Editing a nanobody against a Deinococcus CAP domain

The surface covered by this nanobody was made mostly of two loops of its target, a CAP domain-containing protein from Deinococcus. One loop presented a glycine, a pair of phenylalanines and an aspartate, and the other a proline and a tyrosine. All structures and changes in binding described here were computed, and none was measured.

Target sequence: MPFETEVLRLTNQARARGWNCETQQWGGPALPPLQRDSRLEVAALAQSAGMALYGFFDHRSAVDGSTPSERVEATGLRARASGENIAAGQETPEEVVQGWLHSPGHCHNIMGDYTRVGVSYVYRQDSPYLRYWTQVFATPAE

Starting nanobody: DVQLQASGGGSVQAGGSLRLSCVASQNLSDGVPMGWYRQVPGSQRERVALIANDNILYAGSVEGRFTISRDNAKNSIYLQMNNLKPEDSAVYYCRAWLKKSYWGQGTQVTVSS

Modelled complex:
């Protein structure tokens, strides 16, 4: 789990320091840290493992046809809002977080109005991209 | 089963261009990774390019010279190869992943000095 922990740390670092997704520069508003949530980690693992084992790269899972929000729902977490970032091929947490921050859609998830996050990394030698990364974000409905 | 047919190889002088095509026997969604590999005699196949949705990966030796693209209406991927060098000479294979991988038959590219 060191890679997942480092992805979380770098994500919260960008939020705390204030990354601006449009200018791709520091100096945006600081945001509260995201809290890790074990249910979101289950959803993230389902996606990273699914991509590695079934050889797809898509938000819609080829395993069972599920969407990101359906995977969150399947954990029993009731969410007001959820989001997902996926990546494949990057070798380090730093590479993957930098890639997401420099992609406006992914960046808006990282800098989004969420409270919880789950991260999963999967390596599979016999997969097209070898390394698969998923972040799942949510704000519980409570 | 999916069948893949590669074409477009040939002989060209260094600095020239070729475009390879790979046609799948059935429609594959954009999330199904497809790509190009190449092999010289006596070596293992090496990855040249991959595409799945917006995620494109190139081997360092071809980046900036080769472009992979996908046309789902034609069940096809392409490899545009520009500024070809003699070391690009190989049999080029296309590949697709649908839980297991499927390979095309290959198309020969020969680049002369």
């Amino acid at each position: 789990m060191p890679f997942e922990t480092e992805v979380l740390r770098l994500t919260n670092q960008a939020r705390a320091r204030g990354w601006n997704c449009e200018t791709q520069q520091w100096g945006g508003p600081a945001l509260p840290p995201l809290q890790r949530d074990s249910r979101l980690e289950v959803a993230a693992l389902a996606q990273s493992a699914g991509m590695a084992l079934y050889g797809f790269f898509d938000h819609r899972s080829a395993v069972d046809g599920s969407t990101p929000s359906e995977r969150v729902e399947a954990t029993g977490l009731r969410a007001r809002a959820s989001g997902e970032n996926i990546a494949a091929g990057q070798e380090t947490p730093e590479e993957v977080v930098q890639g997401w921050l420099h992609s406006p859609g992914h960046c808006h998830n990282i800098m989004g109005d969420y409270t919880r996050v789950g991260v999963s990394y999967v390596y599979r030698q016999d997969s097209p991209y070898l390394r698969y990364w998923t972040q799942v974000f949510a704000t519980p409905a409570e | 089963d999916v069948q893949l047919q590669a074409s477009g190889g040939g002989s060209v002088q260094a600095g020239g261009s070729l475009r390879l095509s790979c046609v799948a026997s059935q429609n594959l969604s954009d999330g199904v990774p497809m790509g190009w590999y190449r092999q010289v005699p006596g070596s293992q196949r090496e990855r040249v390019a991959l595409i799945a949705n917006d995620n494109i990966l190139y081997a360092g030796s071809v980046e900036g010279r080769f472009t992979i693209s996908r046309d789902n209406a034609k069940n096809s991927i392409y490899l545009q190869m520009n500024n070809l060098k003699p070391e690009d000479s190989a049999v080029y294979y296309c590949r697709a992943w649908l839980k297991k991988s499927y390979w095309g038959q290959g198309t020969q590219v020969t680049v002369s000095s």

Residues are numbered sequentially along each chain, not by an antibody scheme. At the start, the binder's CDR1 lay along the target's G55, F56 and F57, while CDR2 reached from F57 and D58 across to P128 and Y129. The binder's W97 and framework R47 also met P128. Each trial was compared with the parent, the best design up to that point.

Trial 1. W97→L, in the binder's CDR3, was predicted to be severely damaging. The tryptophan had rested against the target's P128, and with leucine the complex could not be modelled reliably. Proline rings sit well against aromatic faces, so the smaller, branched leucine was probably a poor substitute. W97 stayed.

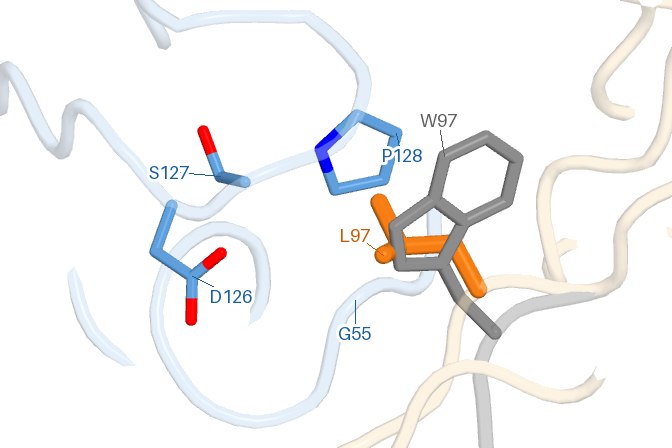
W97→L laid onto the parent's pose near target G55, D126, S127 and P128, with the old side chain in gray, the new one in orange and target residues in blue. The close-ups each come from a single predicted structure, whose polar contacts are dashed; the discussion ignores those that don't recur across predictions.

Trial 2. With N53→F in CDR2, the modelled interface deteriorated sharply. The asparagine had hydrogen-bonded to the target's D58 and to the backbone of F57. A phenylalanine side chain can do neither, which may be why no dependable binding arrangement emerged. The edit was dropped.

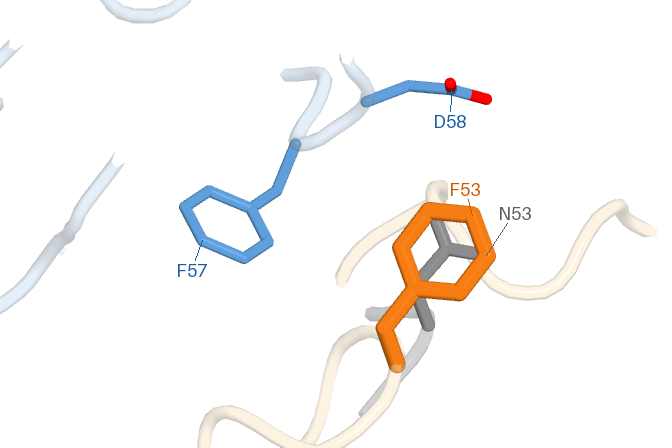
N53→F beside target F57 and D58.

Trial 3. V32→I/P33→A/L57→T, spanning CDR1 and CDR2, was expected to enhance affinity. The binder's V32 had made no steady contact, whereas I32 grazed the target's Y54, G55, F56 and A62. P33 had lain against G55, F56, P128 and Y129; A33 kept the contact with P128 and made a backbone-to-backbone hydrogen bond with G55, plausibly through the amide hydrogen that proline lacks. The binder's T57 only brushed the target's Y129, against which leucine had sat firmly.

In CDR3, R95 gained a salt bridge to the target's D126, W97 met S127, and K99 met Y54. The binder's N55 lost its hydrogen bond to the backbone of target A88. No single edit could be credited, and all three were carried into the new parent.

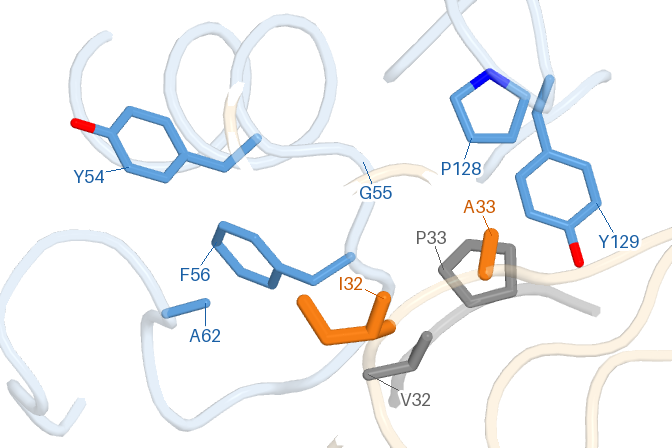
P33→A and V32→I with target Y54, G55, F56, A62, P128 and Y129.

Trial 4. R95→Q, in CDR3, was expected to reduce affinity greatly. Glutamine is polar but neutral, so it could not reproduce the arginine's salt bridge to the target's D126. The variant had no trustworthy placement on the target and was discarded.

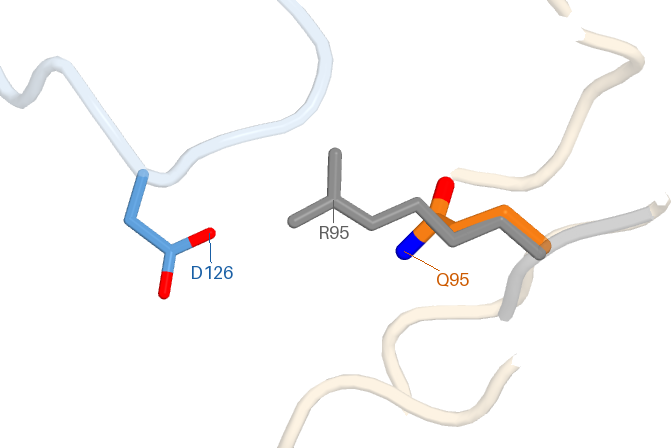
R95→Q laid onto the parent's pose near target D126.

Trial 5. R95→N was predicted to be highly damaging as well. Asparagine offers the same amide as glutamine on a shorter arm, with neither the charge nor the reach that arginine had brought to the target's D126. The binding mode was again unresolved, and R95 remained.

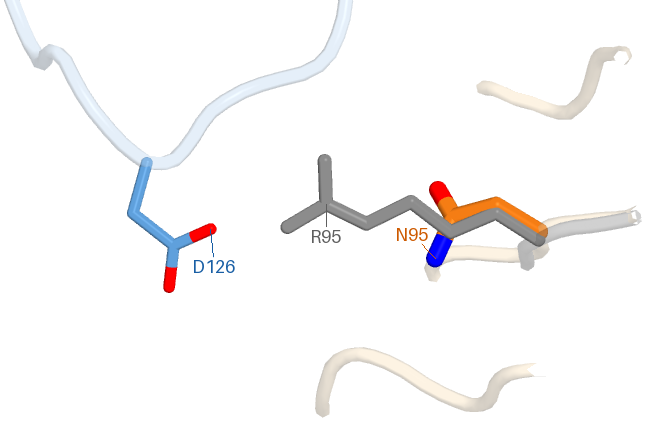
R95→N superimposed on the parent's pose, with target D126.

Trial 6. The modelled interface deteriorated badly with L50→Y in CDR2. Leucine had nestled against the target's P128 and Y129, and the tyrosine variant could not be placed with confidence. A rigid ring with a hydroxyl may have been too much for this nonpolar spot, so the parent kept its leucine.

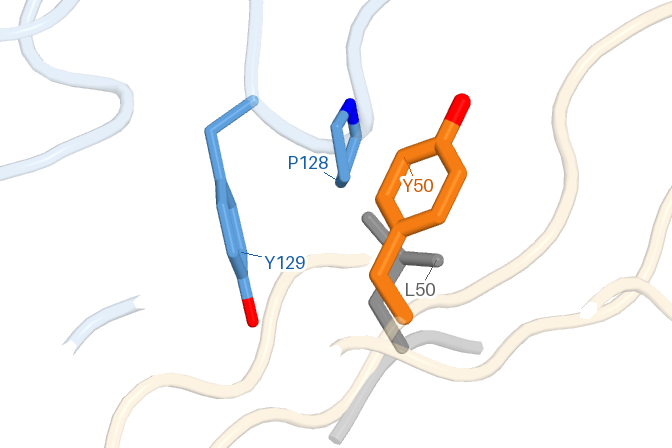
L50→Y next to target P128 and Y129.

Trial 7. I51→P/A52→G/R95→W, in CDR2 and CDR3, was predicted to be very damaging. In the parent, I51 had skimmed the target's Y129, A52 had pressed against it, and R95 had paired with D126. No reliable complex survived the changes. Proline followed by glycine could have disturbed the CDR2 backbone, and tryptophan removed the charge, but these effects could not be separated. None of the edits was kept.

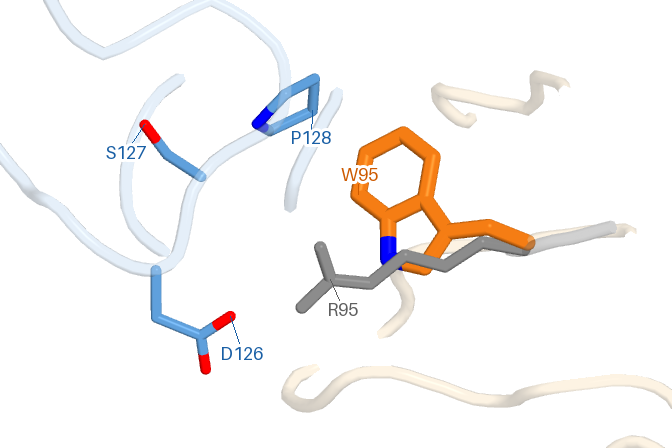
R95→W laid onto the parent's pose near target D126, S127 and P128.

Trial 8. N55→S, in CDR2, was expected to reduce affinity. The asparagine had lain against the target's F57 and Y129, with a hydrogen bond from its backbone to Y129. Serine still touched F57 and hydrogen-bonded to Y129, but no longer lay snugly against the tyrosine. The shorter side chain probably filled the space by these rings less well, and N55 was retained.

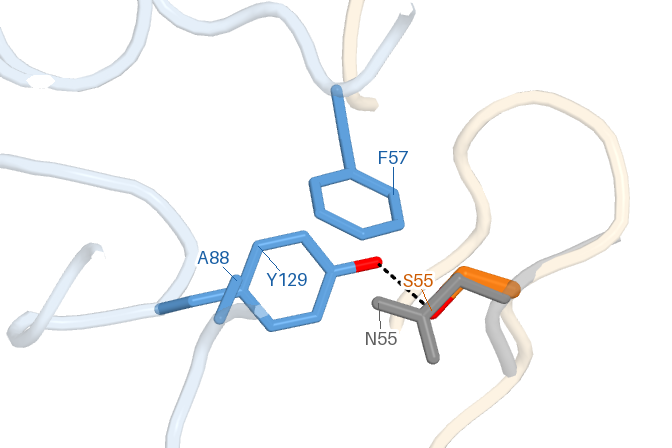
N55→S among target F57, A88 and Y129.

Trial 9. For R95→L in CDR3, the prediction was a damaging effect. The salt bridge to the target's D126 disappeared, and the nanobody adopted a different pose, with the leucine against target V42. That contact belonged to another binding mode and did not show that leucine suited the original site. Every uncharged replacement tried at 95 had fared worse, suggesting that arginine helped to position this parent, which stayed unchanged.

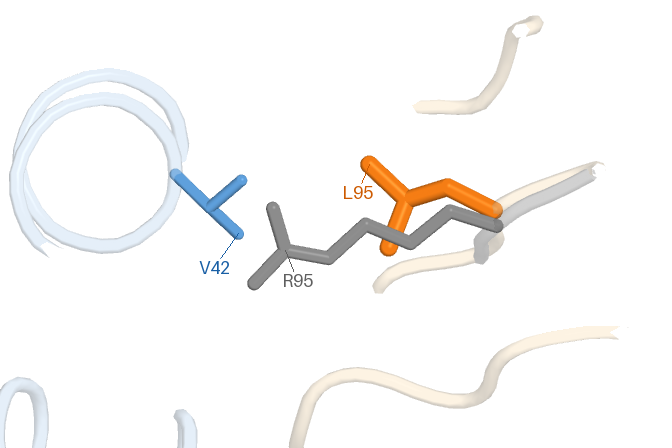
R95→L near target V42, with the old binder laid onto the new pose.

Trial 10. A33→L, in CDR1, made the modelled interface deteriorate steeply. Alanine had tucked against the target's P128 while its backbone bonded to G55. Leucine could make the same backbone bond in principle, so its bulk was the likelier difficulty, although the complex was too uncertain to show this. A33 stayed.

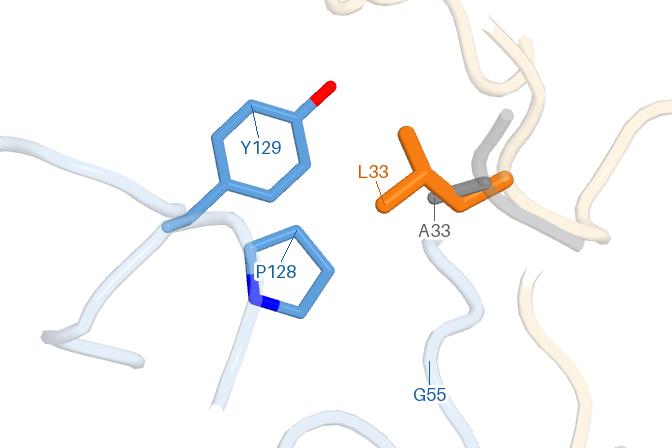
A33→L with target G55, P128 and Y129.

Trial 11. G31→F, also in CDR1, was expected to reduce affinity drastically. Glycine had made a backbone-to-backbone hydrogen bond with the target's F57, and the variant gave no convincing complex. A large ring may have been hard to accommodate where the main chains came so close. The edit was set aside.

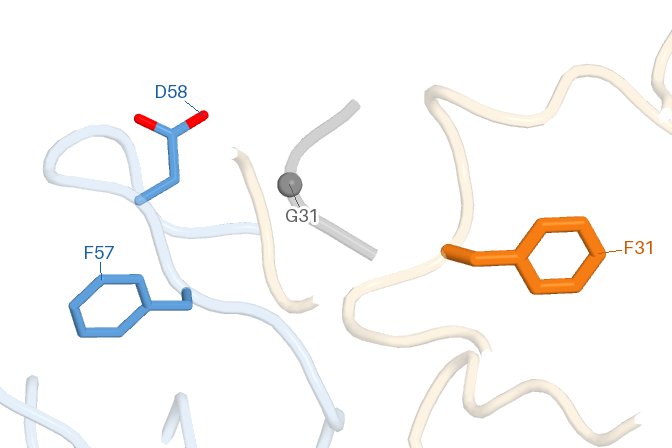
G31→F laid onto the parent's pose near target F57 and D58.

Trial 12. G31→D was predicted to be advantageous. The aspartate kept the backbone bond to the target's F57 and added contact with F56 and D58, despite bringing its negative charge close to that of D58. Elsewhere, the binder's N55 regained its bond to the A88 backbone and T57 settled against Y129, while N53 lost its bond to D58. The added contacts apparently outweighed the costs, and this variant became the parent.

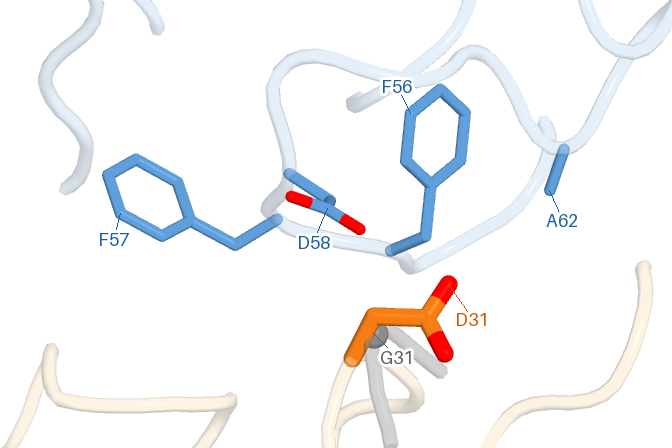
G31→D beside target F56, F57, D58 and A62.

Trial 13. A steep fall in affinity was expected from D31→S. The aspartate's contacts with the target's F56, F57 and D58 gave way to a complex that could not be modelled with any certainty. Serine lies between glycine and aspartate in size, and both of those had been accommodated, so bulk alone could not account for this CDR1 position. The contacts left the result unexplained, and the parent kept D31.

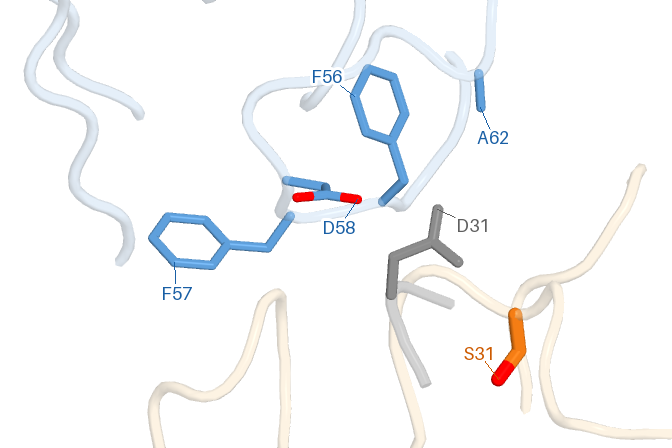
D31→S superimposed on the parent's pose, with target F56, F57, D58 and A62.

Trial 14. N53→L, in CDR2, was predicted to be strongly damaging. The asparagine's hydrogen bond to the backbone of target F57 was lost, and leucine instead leaned on the charged D58. The binder's D31 also lost its contact with F56. Since leucine is close to asparagine in size, this result and the earlier phenylalanine pointed to a need for hydrogen bonding here. N53 was kept.

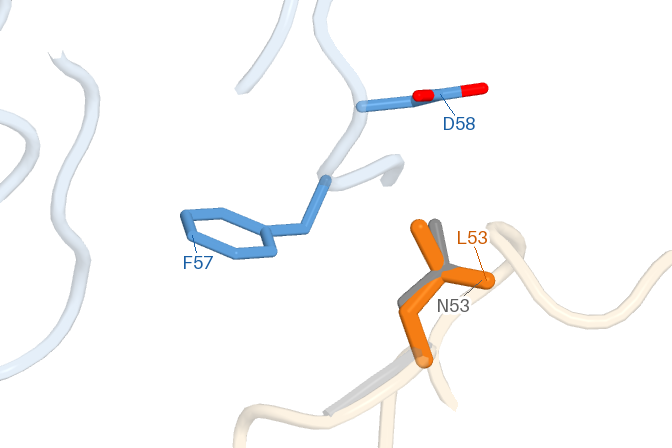
N53→L next to target F57 and D58.

Trial 15. With A33→P, restoring the starting residue in CDR1, the modelled interface deteriorated severely. Proline cannot donate a backbone hydrogen bond to the target's G55, and no well-defined complex was found. The starting design had accommodated proline, so the edited binder had perhaps come to depend on that bond. Alanine remained.

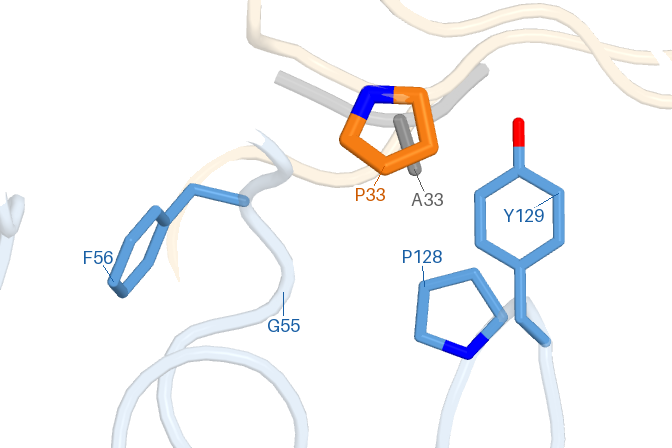
A33→P with target G55, F56, P128 and Y129.

Trial 16. I32→S, in CDR1, was expected to enhance affinity. Both residues made only glancing contact with the target's G55 and F56, so the contacts did not explain the gain. A small polar residue may simply have suited the loop better than a largely unused hydrophobic one. S32 passed into the new parent.

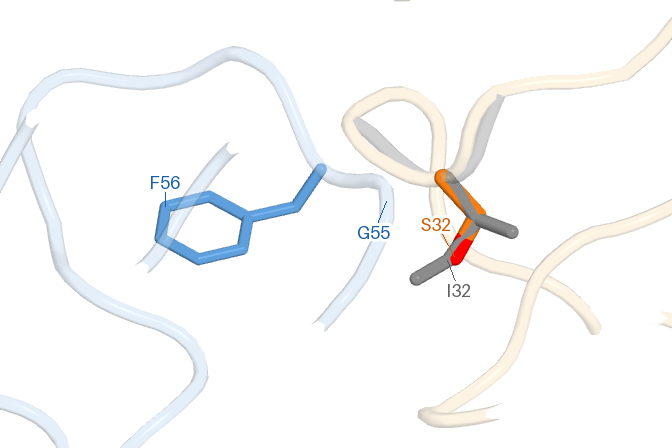
I32→S near target G55 and F56.

Trial 17. The modelled interface improved with D31→G, a return to the starting residue. Glycine gave up the aspartate's contacts with the target's F56 and D58 but kept the backbone bond to F57. The like charges were no longer side by side, and the binder's N53 recovered its hydrogen bond to D58. The preference seen in trial 12 had reversed, possibly because the neighbouring residue was now serine. This variant became the parent.

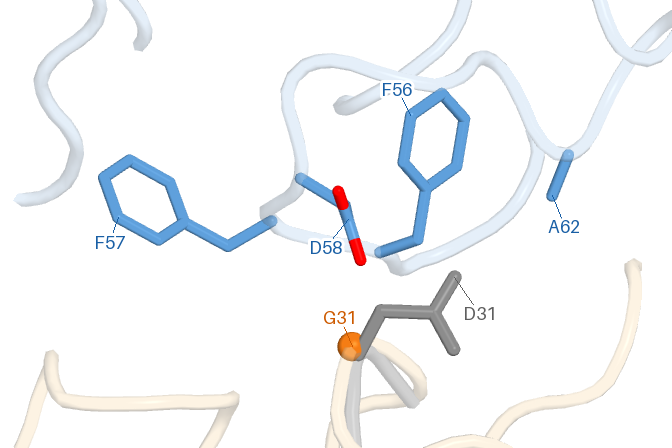
D31→G beside target F56, F57, D58 and A62.

Trial 18. G31→M was predicted to be heavily damaging. In place of glycine's backbone pairing with the target's F57, there was no credible arrangement to inspect. Methionine joined phenylalanine and serine in faring poorly at this CDR1 position, with no simple rule separating them from aspartate. G31 stayed.

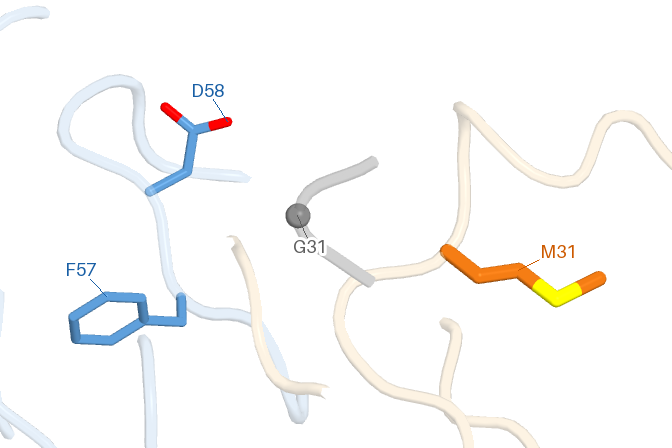
G31→M laid onto the parent's pose near target F57 and D58.

The best design overall came from trial 17. It differed from the start by V32→S/P33→A/L57→T, had a confidently modelled interface, and was predicted to bind far better.

Final nanobody: DVQLQASGGGSVQAGGSLRLSCVASQNLSDGSAMGWYRQVPGSQRERVALIANDNITYAGSVEGRFTISRDNAKNSIYLQMNNLKPEDSAVYYCRAWLKKSYWGQGTQVTVSS

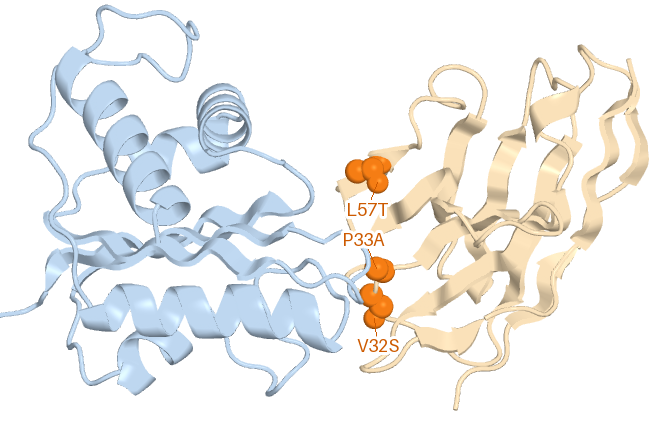
The whole final complex, with the target in pale blue, the binder in pale orange and the side chains that differ from the start as orange spheres.

What the predictions favored along the target's Y54 to D58 stretch was backbone pairing: the binder's G31 with F57, A33 with G55, and K99 with Y54. Glycine suited position 31 once a small, polar serine stood at 32, and alanine suited 33 better than leucine or proline. Position 53 called for a hydrogen-bonding side chain, with asparagine engaging D58 and the F57 backbone.

Around the target's P128 and Y129, the predictions favored an aliphatic leucine at binder position 50, a broad tryptophan ring at 97, and an asparagine at 55 that also reached F57 and the A88 backbone. The binder's R47, A52 and T57 completed this patch, though none was tested alone. Arginine was preferred at 95, even though its salt bridge to D126 was not among the final design's contacts. The changes to avoid were hydrophobic residues at 31 or 53, serine at 31, extra bulk at 33 or 50, smaller side chains at 55 or 97, and loss of the charge at 95.